The binder covers an exposed strand edge, a neighbouring hydrophobic helix face and several charged loops on its target, dTDP-4-dehydrorhamnose reductase from Pseudomonas. This 68-residue minibinder pairs its second strand with that edge and lays two helices alongside. All structures and binding effects described here are computed predictions rather than measurements.

Target sequence: MRATCPQHVLVRFGWLLDDSADGVLGRFLSRAKEPGELLLADDRRGNPTPVDDAARVIISVIKQLDCEAPLWGTYHYAGHEATTPLALGQALLTEARLLHPLAIESPTAQAHAARPDAAEEPQHAVLACKKILHTFGIKPRAWRAGLPSLLDRYYRHV

Starting binder: PSFIFFYVSFVSVKFKLKSSSMRPAILKALKEAREEASESSKSGDNPDAKENEKVIDKLQKILEELIQ

Folding the sequences together gives this model.
Amino acid sequence: MRATCPQHVLVRFGWLLDDSADGVLGRFLSRAKEPGELLLADDRRGNPTPVDDAARVIISVIKQLDCEAPLWGTYHYAGHEATTPLALGQALLTEARLLHPLAIESPTAQAHAARPDAAEEPQHAVLACKKILHTFGIKPRAWRAGLPSLLDRYYRHV
Amino acid sequence: PSFIFFYVSFVSVKFKLKSSSMRPAILKALKEAREEASESSKSGDNPDAKENEKVIDKLQKILEELIQ
Repeated sequence: MRATCPQHVLVRFGWLLDDSADGVLGRFLSRAKEPGELLLADDRRGNPTPVDDAARVIISVIKQLDCEAPLWGTYHYAGHEATTPLALGQALLTEARLLHPLAIESPTAQAHAARPDAAEEPQHAVLACKKILHTFGIKPRAWRAGLPSLLDRYYRHV
Repeated sequence: PSFIFFYVSFVSVKFKLKSSSMRPAILKALKEAREEASESSKSGDNPDAKENEKVIDKLQKILEELIQ
């Protein structure tokens, strides 16, 4: 009966990162090939979540739904640990220069709070990882560990 | 100067029905997530909605490679 119930499992992800050329990561890396400034916020936090990691999580969840346990509910998953766009951008450039020449060495901080309505994101991922870990045994992975695969795929098509 | 926006809003994937195989269940859930992102993009309520559609497409490609 569980498979035909109207109940569901919903997984919400943090900041998903993919290797599409016209995605947020691809546009950032494309811009980094040219001289200039890359402005990134240092006053907001979130959890980068490589798309490969999200795929692993989805596969693990659906495999376990076949076990007839009542696992319905809302779960959150995000890569460990929370960071800023500025720190994420620096990590991306550090890894990317191993694969491709870049014109920009470091991003430049610019506070997002300069906008009147700007608000910081809370560190929501810590609580989410406990529930999905306790229910599905899914551990958060370090988002830095996922960057080489994203960048290898991105630069393979350049 | 170029302000690069990394804040892709939460992408949610929902599994409503248990499938007899994993592939149809995943593809259905991703199709629904894409439709939700497409509706939000057209209404203008979420400036990240178009980016969410692209990420969902890439996620689908990765999952299809992992599922034999």

Each round mutates the best design so far and is compared with it. Mutations always refer to the binder and carry forward only when the variant ranks higher.

## Round 1

What does p.Ser2Asn/p.Tyr7His/p.Lys14Val do, spanning two strands and the loop between them?

Result: The variant ranks far lower. Originally, binder Ser2 grazes the target, Tyr7 rests against target Trp15 and Arg44, and Lys14 meets target His8. The mutant cannot be placed reliably, so its contacts cannot identify a culprit.

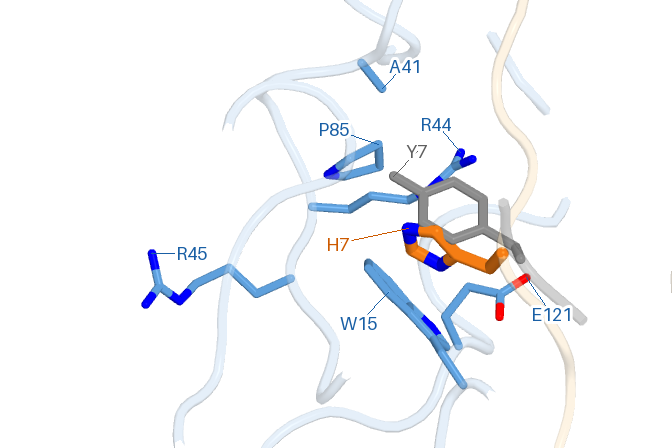
Binder p.Tyr7His is shown with the old side chain gray, the new one orange, and target residues including Trp15 and Arg44 blue. Each close-up shows one of several predicted models, with close polar atoms joined by dashes; the text counts only contacts that most of the models share.

## Round 2

How does p.Ile26Asp fare in the first helix?

Result: It ranks far lower. Binder Ile26 sits against target Ile58 and Ile62, and no dependable complex emerges with aspartate. Burying a charge among these hydrocarbon side chains is probably costly.

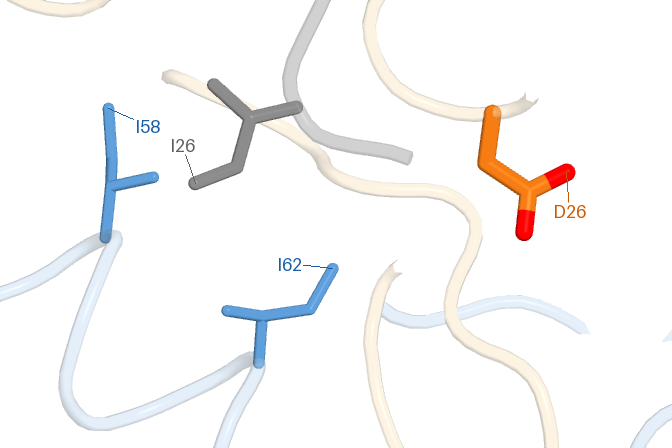
Binder p.Ile26Asp appears beside target Ile58 and Ile62.

## Round 3

What follows from p.Lys54Glu/p.Lys58Met in the second helix?

Result: The pair ranks much lower. Binder Lys54 and Lys58 form salt bridges with target Asp22 and Asp19, respectively. Reversing one charge and removing the other plausibly spoils the match to this acidic loop, though the mutant's placement is uncertain.

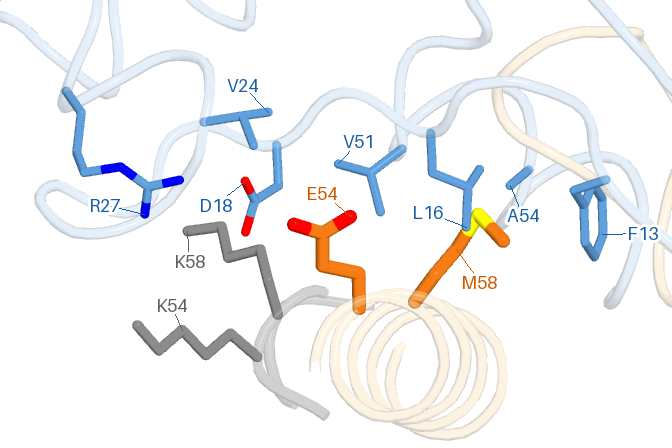
Binder p.Lys54Glu/p.Lys58Met is drawn with target Leu16, Asp18 and Arg27.

## Round 4

Where does p.Tyr7His/p.Phe15Ile/p.Lys54Ala rank, altering a loop, a strand and a helix?

Result: It ranks lower, with no trustworthy binding arrangement. Beforehand, binder Tyr7 touches target Trp15, and binder Phe15 nestles among target Ile58, Val61, Ile62 and Leu65. Alanine cannot keep binder Lys54's salt bridge to target Asp22, a possible cost that this combination does not isolate.

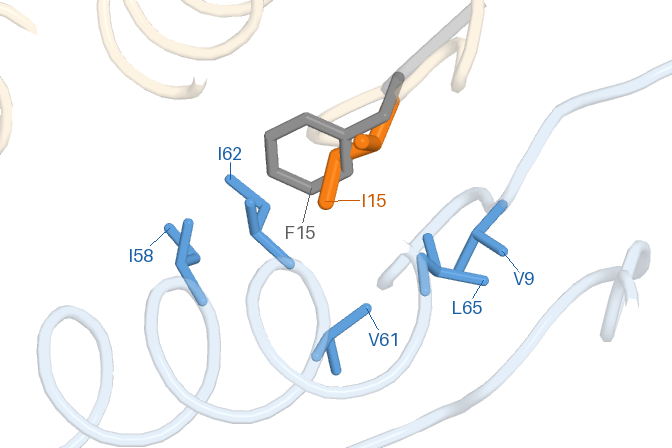
Target Val9, Ile58, Val61, Ile62 and Leu65 surround binder p.Phe15Ile.

## Round 5

Does p.Phe5Tyr/p.Tyr7Arg/p.Val11Phe, in the first loop and second strand, change the ranking?

Result: It ranks about the same and is set aside. Binder Phe11 keeps valine's backbone hydrogen bond to target Phe13 and adds packing there, while binder Ser2 gains a backbone bond to target Glu37. Binder position 5 stays peripheral, and Arg7 only brushes target Trp15, where tyrosine packed. Gains and losses may cancel.

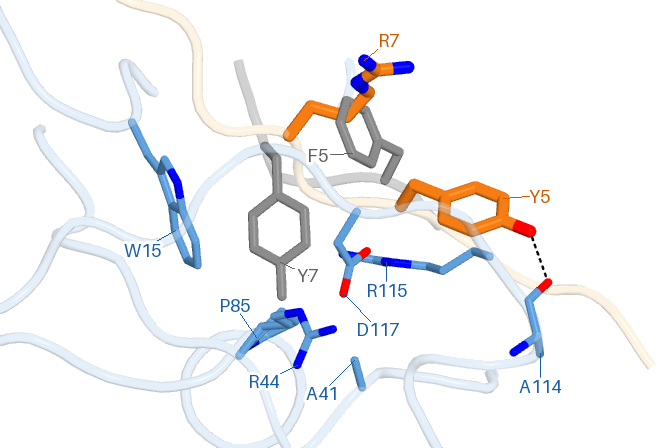
Binder p.Phe5Tyr/p.Tyr7Arg appears with target Trp15, Arg44, Arg115 and Asp117.

## Round 6

What happens with p.Tyr7His/p.Leu63Ala, in the first loop and second helix?

Result: This design ranks far lower. Binder Tyr7 normally meets target Trp15 and Arg44, and binder Leu63 covers target Ala55, Ile58 and Ile59. Shrinking both may sacrifice too much packing, but without a reliable model neither can be blamed alone.

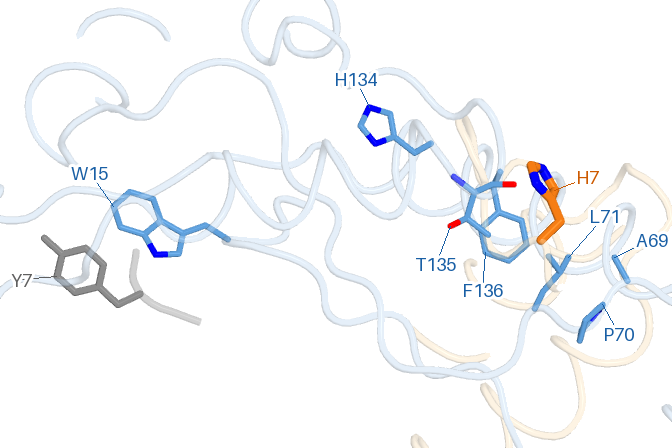
Binder p.Tyr7His is shown with target residues including Trp15.

## Round 7

How does p.Phe15Gly/p.Glu51Ser/p.Leu59Trp perform across the second strand and second helix?

Result: It ranks far lower and cannot be positioned with confidence. Glycine removes the side chain facing target Val61 and Ile62, and serine forfeits a salt bridge to target Arg27. Tryptophan may crowd the space binder Leu59 fills beside target Ala54 and Ala55. Any of these could contribute.

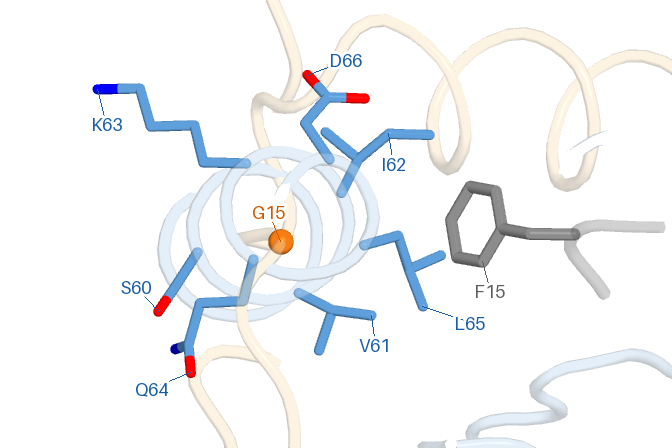
Binder p.Phe15Gly is drawn near target Val61, Ile62 and Leu65.

## Round 8

What is the effect of p.Phe15Ile/p.Leu63Ala, in the second strand and second helix?

Result: The variant ranks higher, and both mutations carry forward. Binder Ile15 preserves phenylalanine's backbone bond to target Val9 and its packing against target Ile58, Val61, Ile62 and Leu65, so a branched aliphatic group appears sufficient. Binder Ala63 gives up most of leucine's contact. Farther away, binder Ser2 engages target Arg31 and Glu37, and binder Phe3 reaches target Gln110, perhaps because smaller side chains let the binder settle differently.

Both mutations appear earlier in lower-ranking combinations, which shows why a group's outcome cannot be assigned to each member.

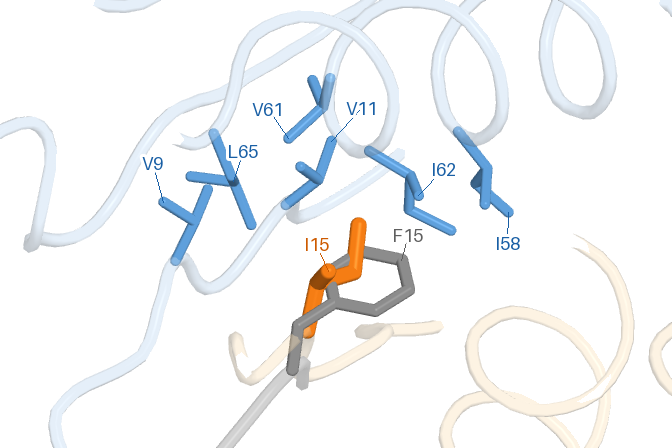
Binder p.Phe15Ile sits among target Val9, Val11, Ile58, Val61, Ile62 and Leu65.

## Round 9

Does shortening a second-helix side chain through p.Glu51Asp matter?

Result: It ranks higher and becomes the best design so far. Binder Asp51 retains the salt bridge to target Arg27 but loses glutamate's hydrogen bond to the backbone of target Val24. Binder Lys58 gains packing against target Asp19. The shorter acid may pay less to hold still in its ion pair, although the contacts do not clearly explain the gain.

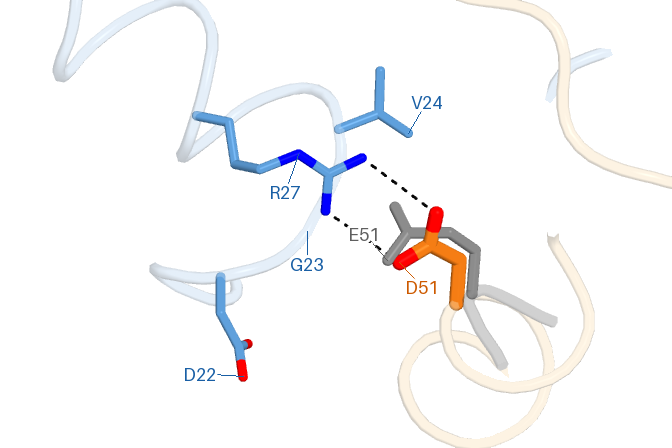
Binder p.Glu51Asp appears with target Asp22, Gly23, Val24 and Arg27.

## Round 10

What does p.Leu30His do in the first helix?

Result: The design ranks far lower, with no credible docking arrangement. Binder Leu30 only skims target Ile58, so lost contact explains little. A polar ring might instead disturb the binder's own hydrophobic packing.

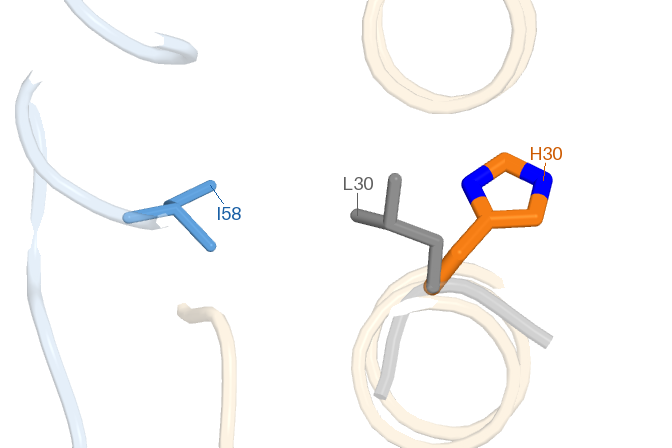
Binder p.Leu30His is shown near target Ile58.

## Round 11

How does adding a hydroxyl in the first loop, p.Phe10Tyr, affect the design?

Result: The ranking is essentially unchanged, so phenylalanine stays. Binder Phe10 lies against target Arg12, Gly14 and Pro122, whereas Tyr10 leans on target Glu121. This looks like an even exchange.

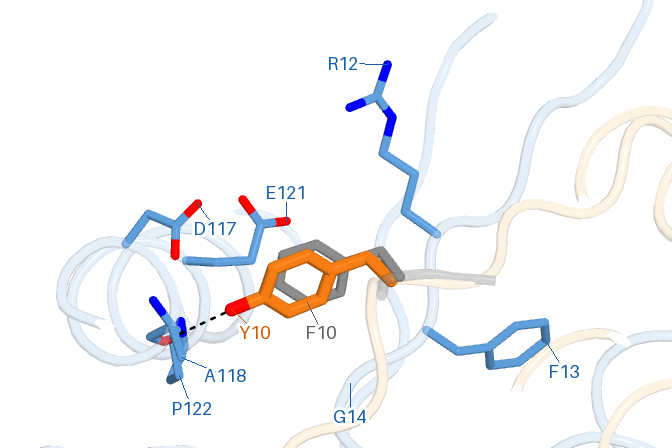
Binder p.Phe10Tyr is drawn with target Arg12, Gly14, Glu121 and Pro122.

## Round 12

What comes of p.Phe3Lys/p.Leu59Val/p.Ile62Tyr, in the first strand and second helix?

Result: It ranks much lower, and its placement is unresolved. Binder Phe3 had contacted target Leu39, Gln110 and Arg115, while binder Leu59 and Ile62 shared target Val51 and Ala55. A positive charge near arginine, or a poorer fit between the helices, could be responsible.

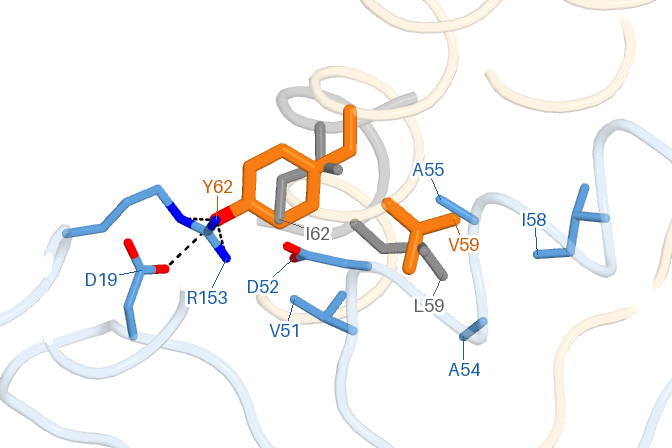
Binder p.Leu59Val/p.Ile62Tyr appears with target Val51, Asp52, Ala55 and Ile58.

## Round 13

How does p.Ser12Gly/p.Leu30Ile fare in the second strand and first helix?

Result: The pair ranks far lower, and the binder adopts a different pose. Binder Gly12 loses serine's contact with target Leu10, while binder Ile30 meets target Ile59 instead of grazing Ile58. Flexible glycine may loosen the pairing strand, but its effect is not isolated.

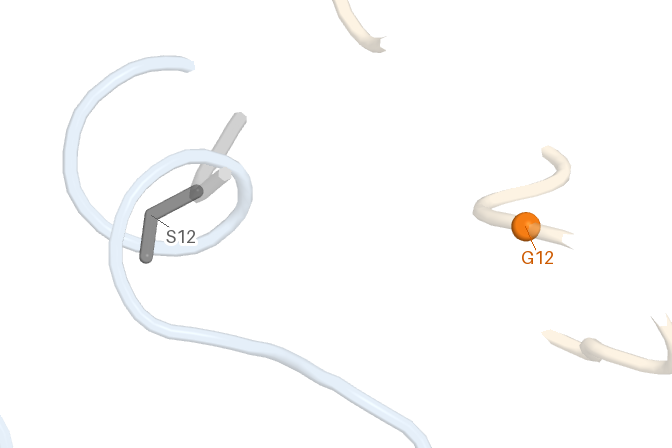
The close-up shows binder p.Ser12Gly.

## Round 14

Where does p.Val11Ile/p.Lys14Ile, wholly within the second strand, place the design?

Result: It ranks far lower. Binder Ile11 keeps valine's contacts with target Phe13 and Leu16, and binder Ile14 retains target His8 while adding Leu10. Binder Ile15 loses touch with target Leu65, but these modest changes hardly explain so large a drop.

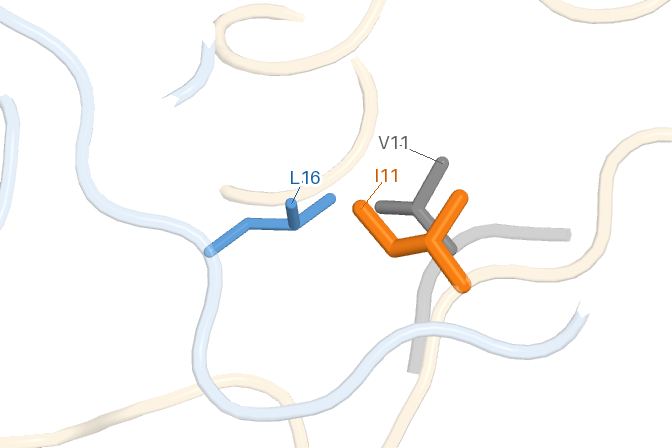
Binder p.Val11Ile is shown beside target Leu16.

## Round 15

What does p.Phe5Pro/p.Ser12Asp/p.Lys16Ser do to the second strand and its flanking loops?

Result: It ranks roughly level and is not kept. Binder Asp12 still touches target Leu10 and adds a salt bridge to target Arg12, while binder Ser16 contacts target His8 more fully. However, binder Pro5 loses phenylalanine's packing against target His112 and Arg115, possibly offsetting those gains.

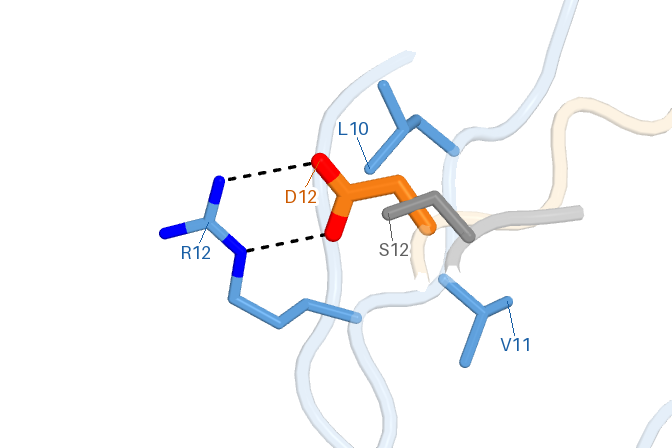
Binder p.Ser12Asp appears with target Leu10, Val11 and Arg12.

## Round 16

How does p.Phe10Trp/p.Ile15Ala/p.Leu59Tyr fare, resizing side chains in a loop, a strand and a helix?

Result: The variant ranks far lower and yields no convincing complex. Alanine probably underfills binder Ile15's hydrophobic pocket, while tyrosine may be too bulky against target Ala54 and Ala55. Tryptophan also enlarges the ring beside target Arg12 and Gly14, leaving the cause ambiguous.

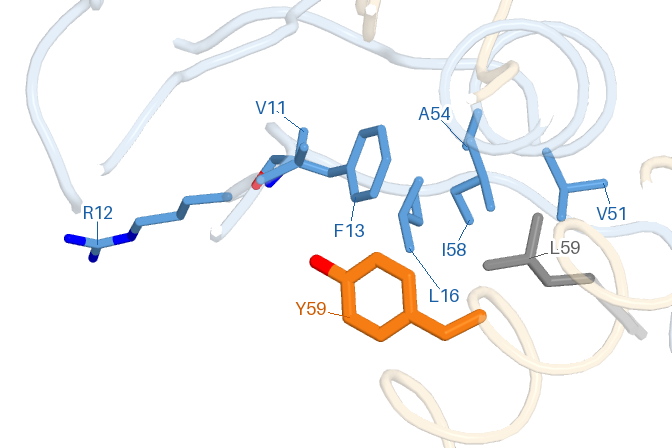
Binder p.Leu59Tyr is drawn with target Phe13, Leu16, Val51, Ala54 and Ile58.

## Round 17

What happens with the loop mutations p.Tyr7His/p.Phe10Tyr/p.Lys16Asn?

Result: The design ranks higher, and all three are kept. Binder His7 rests on target Trp15, which tyrosine had only brushed in the preceding best design. Binder Tyr10 holds target Arg12 and Gly14 while hydrogen bonding to Glu121. Binder Asn16 replaces lysine's glancing contacts with packing against target His8 and a backbone bond to target Cys5.

Binder Lys18 and Ser20 also gain backbone bonds to target Ala3 and Met1. This extended pairing plausibly helps, especially as p.Phe10Tyr alone makes little difference, but no single mutation can take the credit.

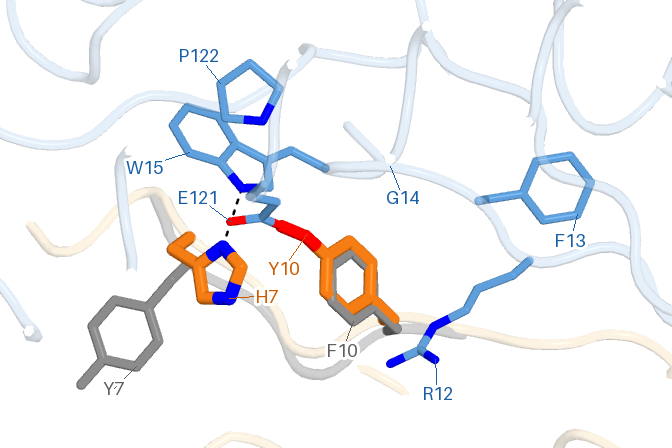
Binder p.Tyr7His/p.Phe10Tyr appears with target Arg12, Gly14, Trp15 and Glu121.

## What this target wants

The best design overall comes from round 17 and ranks far higher than the start. It carries p.Tyr7His/p.Phe10Tyr/p.Phe15Ile/p.Lys16Asn/p.Glu51Asp/p.Leu63Ala, and its interface is confidently predicted.

Final binder: PSFIFFHVSYVSVKINLKSSSMRPAILKALKEAREEASESSKSGDNPDAKDNEKVIDKLQKIAEELIQ

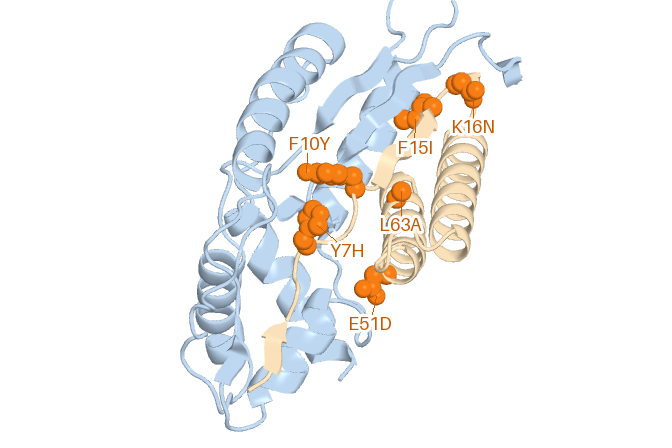
The whole final complex shows the target in pale blue and the binder in pale orange, with side chains that differ from the start as orange spheres.

The predictions favor extended backbone pairing: binder Val11, Val13 and Ile15 bond to target Phe13, Val11 and Val9, and binder positions 16, 18 and 20 continue toward the target's amino terminus. At a second site, binder Ser2 and Ile4 pair with target Glu37 and Leu39, while binder Phe6 sits among target Phe28, Leu40 and Leu88.

Against the target's helix, they favor hydrophobic side chains of moderate size: binder Ile15, Met22, Leu59 and Ile62, with Ile26 and Leu30 nearby. Alanine suffices at binder position 63 alongside Ile15. Around this core, they favor an acid at binder position 51, preferably aspartate, facing target Arg27, and lysines at binder positions 54 and 58 facing target Asp22 and Asp19. Polar rings at binder positions 7 and 10 suit target Trp15 and Glu121 when accompanied by binder Asn16.

The clearest things to avoid in the binder are aspartate at 26 and histidine at 30, each tested alone. Combined mutations also argue, less directly, against glycine in the pairing strand, valine or isoleucine at 14, tiny residues at 15, resizing Leu59, and removing the lysines that face the target's acidic loop.